# Substitutions in a minibinder against primosomal replication protein N

The target was primosomal replication protein N from Betaproteobacteria, and the binder was a helical minibinder of 86 residues.

Target sequence: MDTNRLTLTGVVAELEALRYTPAGVPLVGLRIRHESQQIEAGAARRVNVEMAAVAIGEMAQRISALPSGSRISVEGFLARKSQQSYQIVLHICSLKTV

Starting binder: MSSFERRLRRLEEELDGEAIRRFFDKLLELIREIKKNGAKPNTAEKFKSVYKEFADEFPGLSEEEQEERFMELLDIAQERFEEEQR

Computed backbone of the complex, before any changes:
């Protein structure tokens, strides 16, 4: 069984308008800004990253209601933005406000 | 030229460019309405209606291709809208 799970804590930096698929499923994209200090090969490293993320269905409705600048913790899986893109996005499966 | 502008032009060249522009404009307007007024009870139906028109315009594409091209165009419209907001 291959795993594909990413957890990330950060601030909602950009939040797209809610929109809908051909099947009527709600869809929203966002960018999550993350800053932390990590240990890599025994040394401290400061990390800054802005992660593209997407949510569908009920999660999209929850995400779309977040105030700009909300601090959140998310879990999900990585996938291409679309079959025609090499861009990677986090597909959010769970959300907590922190 | 931005990545989404290049993708839009490719769609216009591969398919009926006037139809692609028409659907792009419809999707962009729906996105603007949602940002301005929020999603309404019939918002999902509006997107489904535009998709039905899109699918009918391109009957030579398979259902999978119709959905894929529609989602690509929707993504392009969203990126265009985000550029407007900056």
């Amino acid at each position: 069984m291959d795993t594909n799970r990413l957890t990330l804590t950060g601030v909602v930096a950009e939040l797209e308008a809610l929109r809908y698929t051909p099947a009527g499923v709600p869809l929203v994209g966002l960018r999550i800004r993350h800053e932390s200090q990590q240990i890599e090969a025994g040394a401290a490293r400061r990390v800054n990253v802005e992660m593209a993320a997407v949510a569908i269905g009920e999660m999209a409705q929850r995400i779309s209601a977040l105030p700009s600048g909300s601090r959140i913790s998310v879990e999900g899986f990585l996938a291409r933005k679309s079959q025609q893109s090499y861009q990677i996005v986090l597909h959010i499966c769970s959300l907590k406000t922190v | 030229m931005s990545s989404f502008e290049r993708r839009l032009r490719r769609l216009e060249e591969e398919l009926d460019g006037e139809a692609i522009r028409r659907f792009f404009d419809k999707l962009l307007e729906l996105i603007r309405e949602i940002k301005k007024n929020g999603a309404k009870p019939n918002t999902a139906e509006k997107f489904k209606s535009v998709y039905k028109e899109f699918a009918d315009e391109f009957p030579g594409l398979s259902e999978e291709e119709q959905e894929e091209r529609f989602m690509e165009l929707l993504d392009i419209a969203q990126e265009r809208f985000e550029e407007e907001q900056r």

The site centred on target residues L15 to G24, a stretch of strand and loop carrying acidic E16, basic R19, aromatic Y20 and the ring of P22, with K81 nearby. The binder faced it with helices 2, 3 and 4. Every structure and effect described here came from a computed prediction of the interface, not from measurement.

## Step 1: T43D

Binder T43, in helix 3, rested against target Y20. The binder bearing T43D was predicted to engage the target more tightly than the starting design.

D43 still met Y20. Elsewhere, binder K35 gained a hydrogen bond to the backbone of target L15 and a contact with A17, while binder K48 left target A23. The benefit may therefore have come from a small shift in how the binder sat. T43D was carried forward.

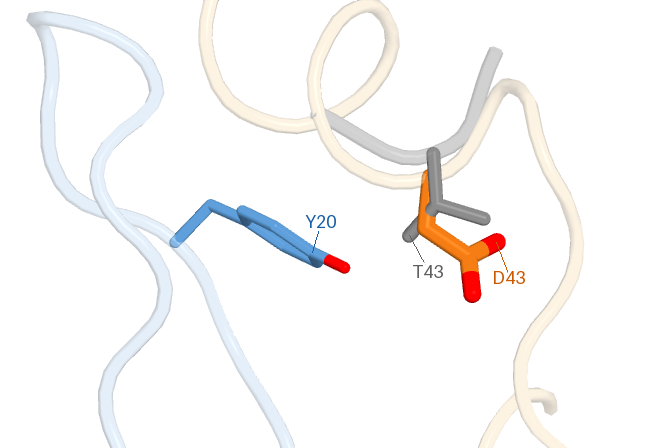
T43D beside target Y20, with the old side chain in gray, the new one in orange and target residues in blue. Dashes in these pictures mark polar contacts in a single prediction; a bond that most other predictions lack is treated as absent in the text.

## Step 2: Y51V+E82K

Binder Y51, in helix 3, lay against target P22, and E82, in helix 4, sat close to the like charges of target E14 and E16. The Y51V+E82K variant was expected to be better able to bind than the best design so far.

V51 kept the P22 contact, and K82 formed a salt bridge with E16. Binder A39 reached target L18, while binder D43 and K48 eased away from Y20 and G24, respectively. Turning repulsion into attraction was a plausible reason for the gain, although neither substitution was tested alone. Both were kept.

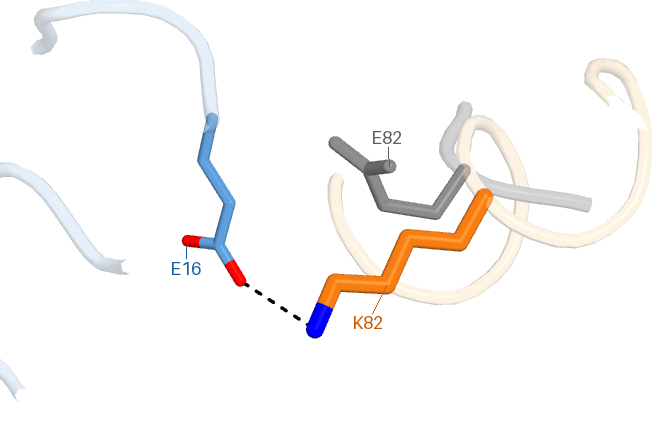
E82K beside target E16.

## Step 3: Q78Y+E79W

In helix 4, binder Q78 leaned on target E16 and R19, and E79 made a salt bridge with target K81. Predicted binding strength for Q78Y+E79W was far lower than for the best design so far.

The variant could not be placed reliably on the target. Two bulky aromatics probably suited this charged patch poorly, and tryptophan could not replace the salt bridge, but their separate effects were unresolved. The pair was dropped.

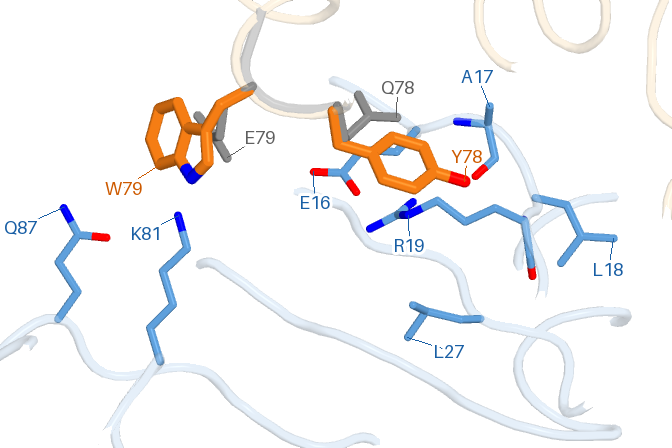
Q78Y+E79W laid onto the earlier design's pose, near target E16, R19 and K81.

## Step 4: A44K+K48L

In helix 3, binder A44 touched target Y20, while K48 no longer had a steady partner on the target. The binder bearing A44K+K48L was modelled as engaging the target more tightly than the best design so far.

K44 lay against both Y20 and G24, and L48 grazed T21, P22 and G24. Lysine's long hydrocarbon stem may have covered surface beyond alanine's reach, with leucine adding a nonpolar edge beside it. The credit belonged to the pair, and both were carried forward.

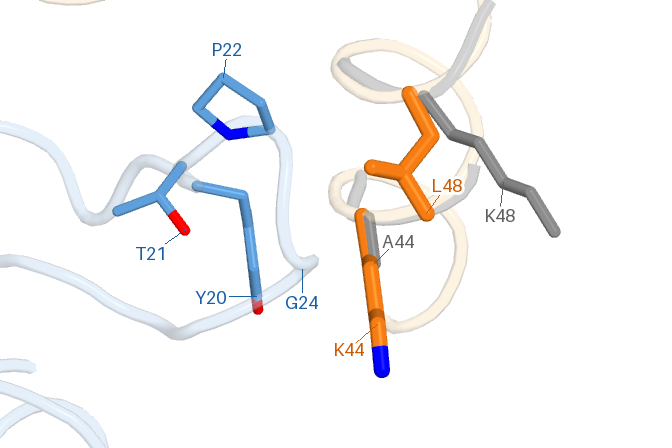
A44K+K48L beside target Y20, T21, P22 and G24.

## Step 5: L74A+D75L

Binder L74, in helix 4, rested on target R19, and its neighbour D75 just brushed target K81. The L74A+D75L variant was predicted to be far less able to bind than the best design so far.

No dependable bound arrangement emerged. Alanine may have been too short to support R19, and leucine removed a negative charge near K81; either could have contributed. Neither was retained.

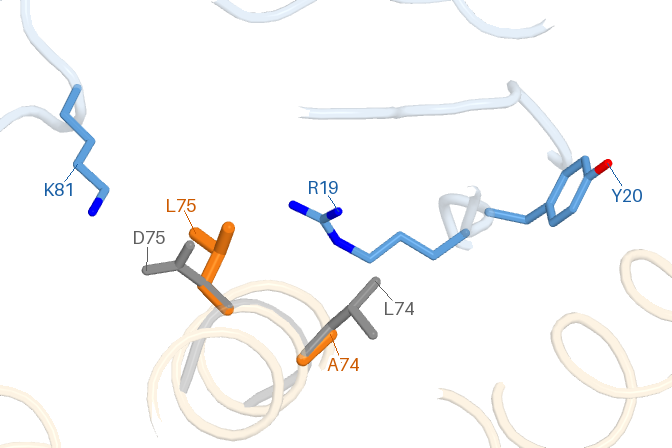
L74A+D75L laid onto the earlier design's pose, near target R19, Y20 and K81.

## Step 6: V51F

Binder V51, in helix 3, contacted target P22. Computed binding strength for V51F was about level with the best design so far.

F51 also met P22. Binder I31 and Q78 gained a contact and a hydrogen bond, respectively, with target R19, and binder L48 settled against P22, all without a net benefit. Position 51 appeared to accept either a small or a large nonpolar side chain. V51 stayed.

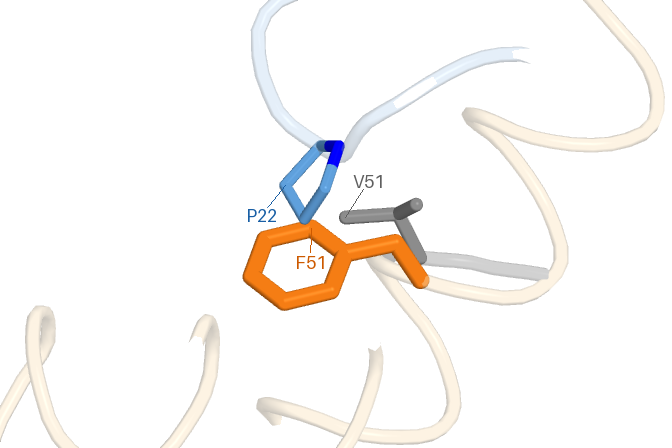
V51F beside target P22.

## Step 7: Q78K

Binder Q78 lay against the oppositely charged target residues E16 and R19. The binder bearing Q78K was predicted to engage the target far less tightly than the best design so far.

Its position on the target became uncertain. Lysine might have paired with E16, but it also brought a positive charge toward R19. Together with step 3, this suggested that a neutral, modestly sized polar side chain suited the spot. Q78 was retained.

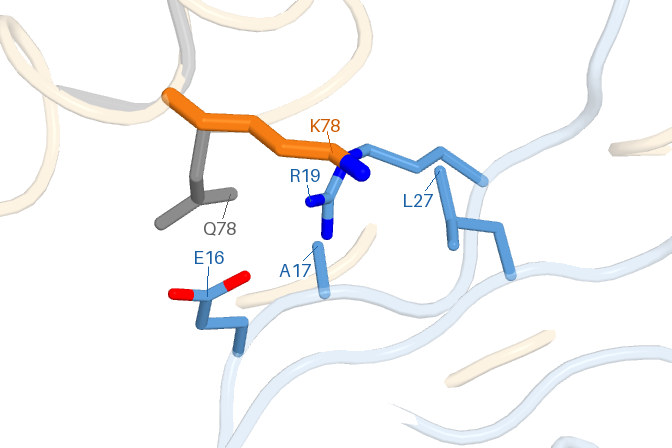
Q78K laid onto the earlier design's pose, near target E16 and R19.

## Step 8: K35R+L48V

Binder K35, in helix 2, hydrogen-bonded to the backbone of target L15 and touched A17, while L48 skimmed target T21, P22 and G24. The K35R+L48V variant was expected to be less able to bind than the best design so far.

R35 preserved both of lysine's interactions, whereas V48 brushed only G24. Valine's shorter reach and weaker preference for helices could explain the decline, though a cost from arginine was not excluded. Both were discarded.

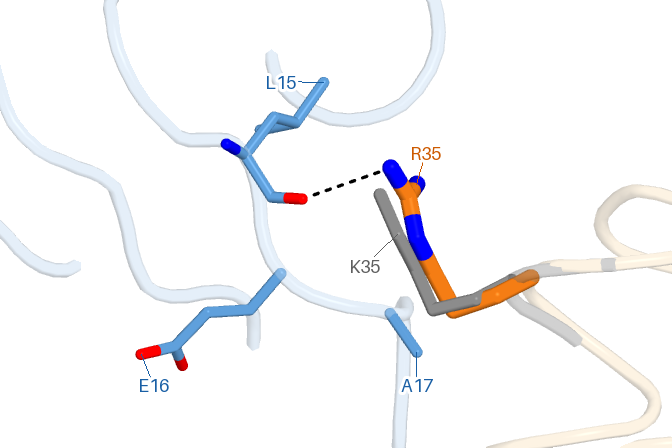
K35R beside target L15, E16 and A17.

## Step 9: E67D+F70W

Binder E67 and F70, both in helix 4, sat against target P22. Predicted binding strength for E67D+F70W was roughly level with the best design so far.

D67 still touched P22, W70 spread across Y20, T21 and P22, and binder L48 moved against target G24. The pair preserved an acid and an aromatic ring, which may explain why it was tolerated, but the wider contact brought no evident gain. It was not adopted.

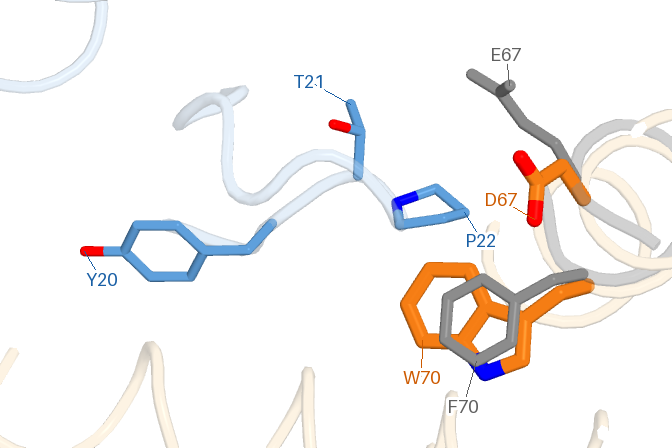
E67D+F70W beside target Y20, T21 and P22.

## Step 10: K40Q

Binder K40 sat in a loop, with no lasting contact with the target. The binder bearing K40Q was computed to engage the target about as tightly as the best design so far.

Q40 found no steady partner either, so the charge at this position probably mattered little to the interface. K40 stayed.

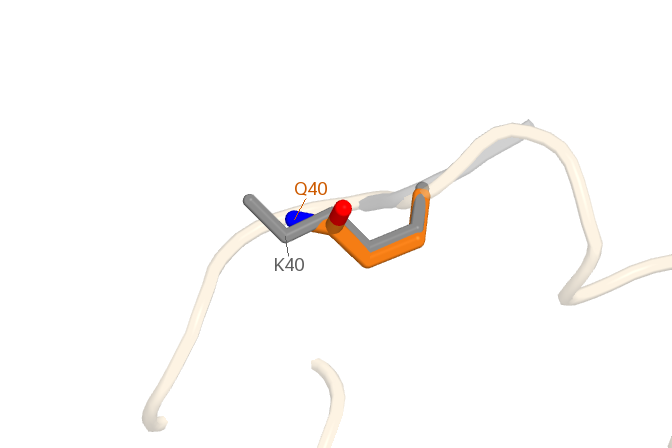
K40Q, with no target residue close enough to be drawn.

## Step 11: I31K

Binder I31, in helix 2, only grazed target A17. The I31K variant was predicted to be far less able to bind than the best design so far.

K31 placed a positive charge near target R19. Binder I34 and K35 both lost contact with A17, and K35 lost its hydrogen bond to the L15 backbone. Repulsion probably pushed helix 2 away, showing how a position with little contact can still restrict the choice of charge. I31 was retained.

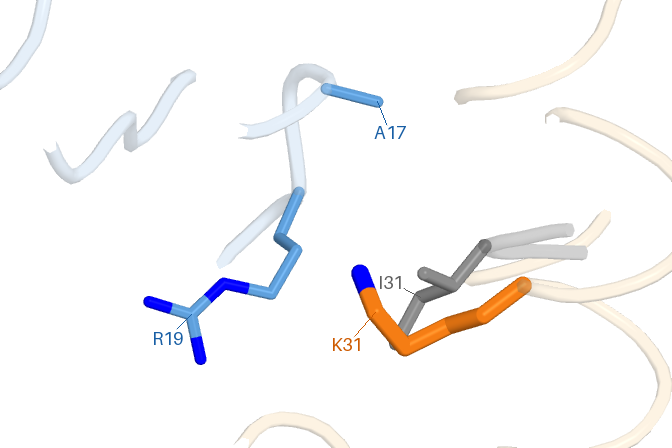
I31K beside target A17 and R19.

## Step 12: I34F+F47R

Binder I34, in helix 2, touched target A17, and F47, in helix 3, lay across target R19 and Y20. Modelled binding strength for I34F+F47R was far lower than for the best design so far.

The prediction gave no trustworthy placement. Arginine replaced an aromatic surface with a like charge beside R19, and phenylalanine may have crowded position 34, so the cause could not be assigned to one substitution. Both were dropped.

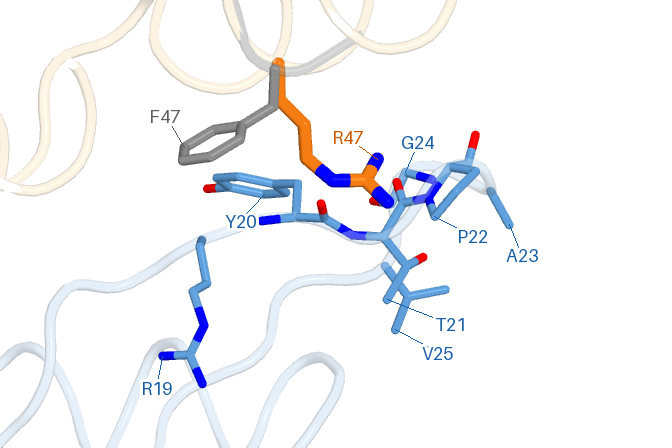
F47R laid onto the earlier design's pose, near target R19, Y20, T21 and P22.

## Step 13: E67L

Binder E67, in helix 4, bordered target P22. The binder bearing E67L was predicted to engage the target less tightly than the best design so far.

L67 still met P22, so the contacts did not explain the decline. Since aspartate had been tolerated in step 9, this position may favor an acidic or polar side chain. E67 stayed.

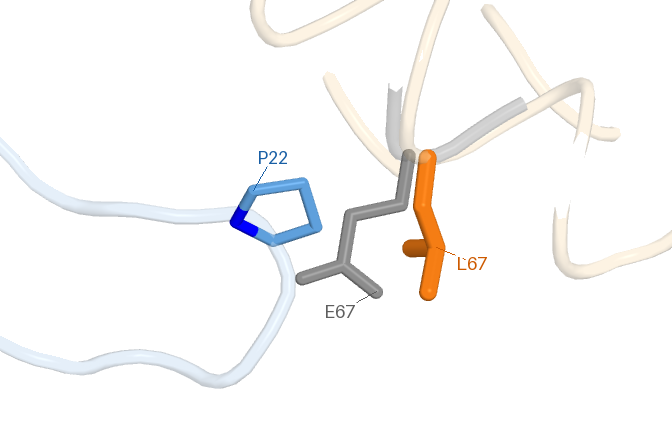
E67L beside target P22.

## Step 14: F47L+F70I

Binder F47 covered target R19 and Y20, and F70 rested on target P22. The F47L+F70I variant was expected to be far less able to bind than the best design so far.

No convincing bound arrangement was found. Both replacements were nonpolar, but they lacked the broad, flat faces that fit well against arginine, tyrosine and proline. The loss of one ring or both may have been responsible. Neither substitution was kept.

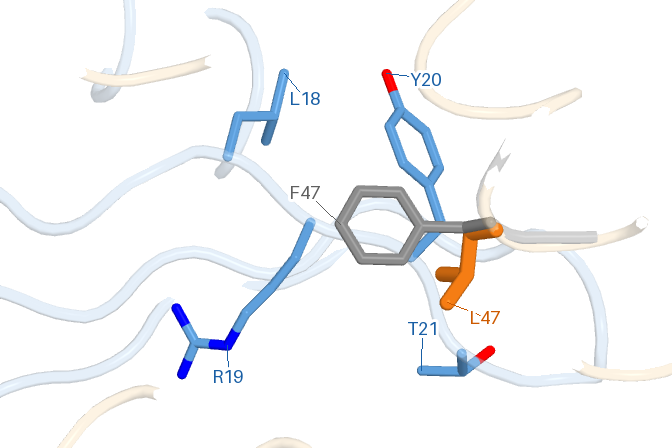
F47L laid onto the earlier design's pose, near target L18, R19, Y20 and T21.

## Step 15: M71E

Binder M71, in helix 4, lay along target T21 and P22. Predicted binding strength for M71E was lower than for the best design so far.

E71 kept only P22, and binder K35 lost its contact with target A17. A carboxylate is costly to shield from water and probably fitted this uncharged surface less well than flexible, nonpolar methionine. M71 was retained.

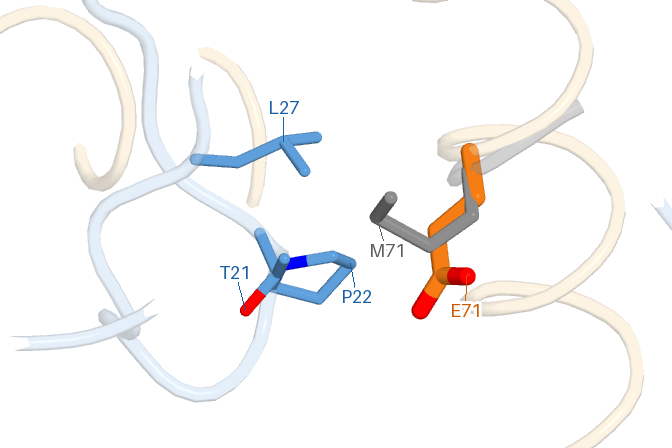
M71E beside target T21, P22 and L27.

## Step 16: F47W

Binder F47, in helix 3, sat against target R19 and Y20. The binder bearing F47W was modelled as engaging the target far less tightly than the best design so far.

W47 contacted the same residues, and binder Q78 even gained a hydrogen bond to R19, so the contacts left the drop unexplained. Taken with the arginine and leucine variants, it suggested a space closely matched to phenylalanine's size and shape. F47 stayed.

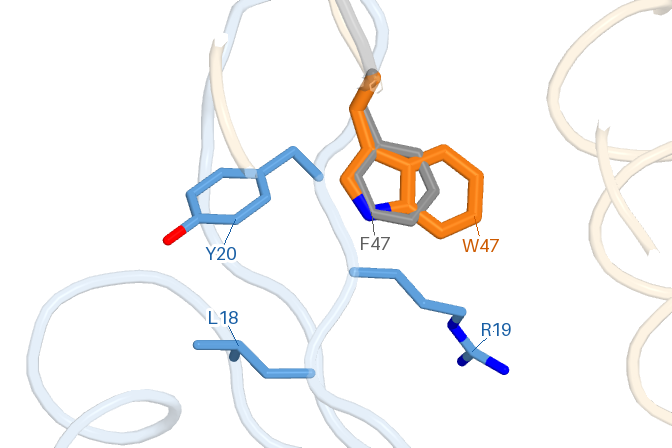
F47W beside target L18, R19 and Y20.

## Step 17: D43E+K82Y

Binder D43 by now only brushed target Y20, while K82 lay against target E16 and formed a salt bridge with it. The D43E+K82Y variant was predicted to be far less able to bind than the best design so far.

E43 grazed Y20 much as before, but Y82 touched target E14 instead of E16. The lost salt bridge was the likelier cause, consistent with step 2, although position 82 was never changed alone. The pair was discarded.

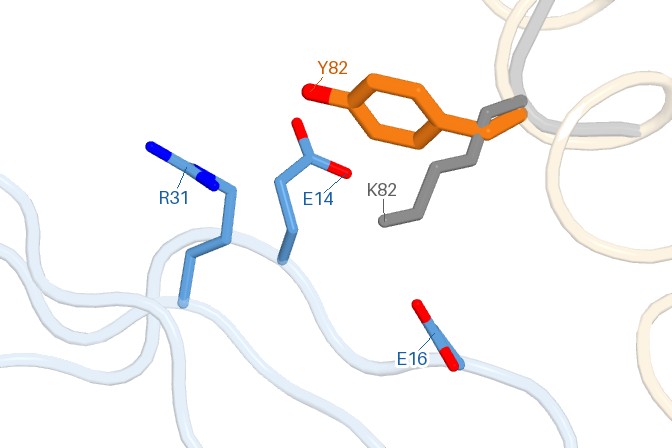
K82Y beside target E14, E16 and R31.

## The resulting design

The best design overall came from step 4 and carried T43D+A44K+K48L+Y51V+E82K. Its interface was predicted with confidence, and its computed binding was far stronger than that of the starting design.

Final binder: MSSFERRLRRLEEELDGEAIRRFFDKLLELIREIKKNGAKPNDKEKFLSVVKEFADEFPGLSEEEQEERFMELLDIAQERFKEEQR

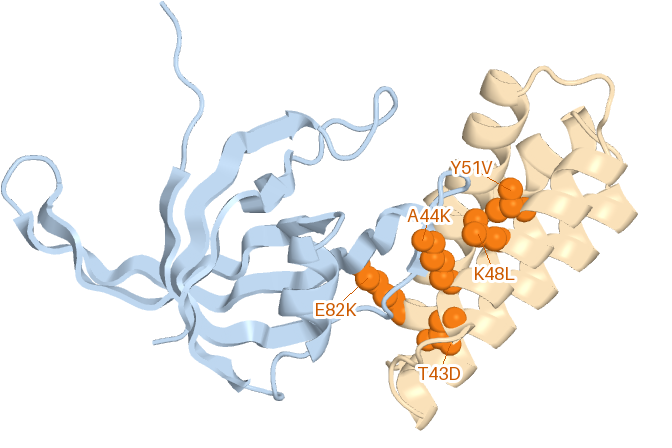
The whole final complex, with the target in pale blue, the binder in pale orange and side chains that differ from the start as orange spheres.

## What this target wants from a binder

The predictions favored a largely nonpolar surface over target R19 to P22. Binder F47 covered R19 and Y20, with L74 also supporting R19. Target P22 was surrounded by a nonpolar residue at binder position 51, an aromatic at 70, methionine at 71 and an acid at 67. Binder K44 and L48, favored as a pair, extended this surface toward G24.

Around that centre, the predictions favored matched polar groups: binder K82 opposite target E16, E79 opposite K81, and neutral Q78 against E16 and R19. Helix 2 held the strand edge, with binder I34 on target A17 and K35 hydrogen-bonded to the L15 backbone.

The predictions argued against positive charge near target R19, particularly at binder positions 31 and 78, and against an acid at 71 or leucine at 67. Every variant that replaced F47 was computed to bind far less well, even with another aromatic there, and extra contacts alone did not reliably improve predicted binding.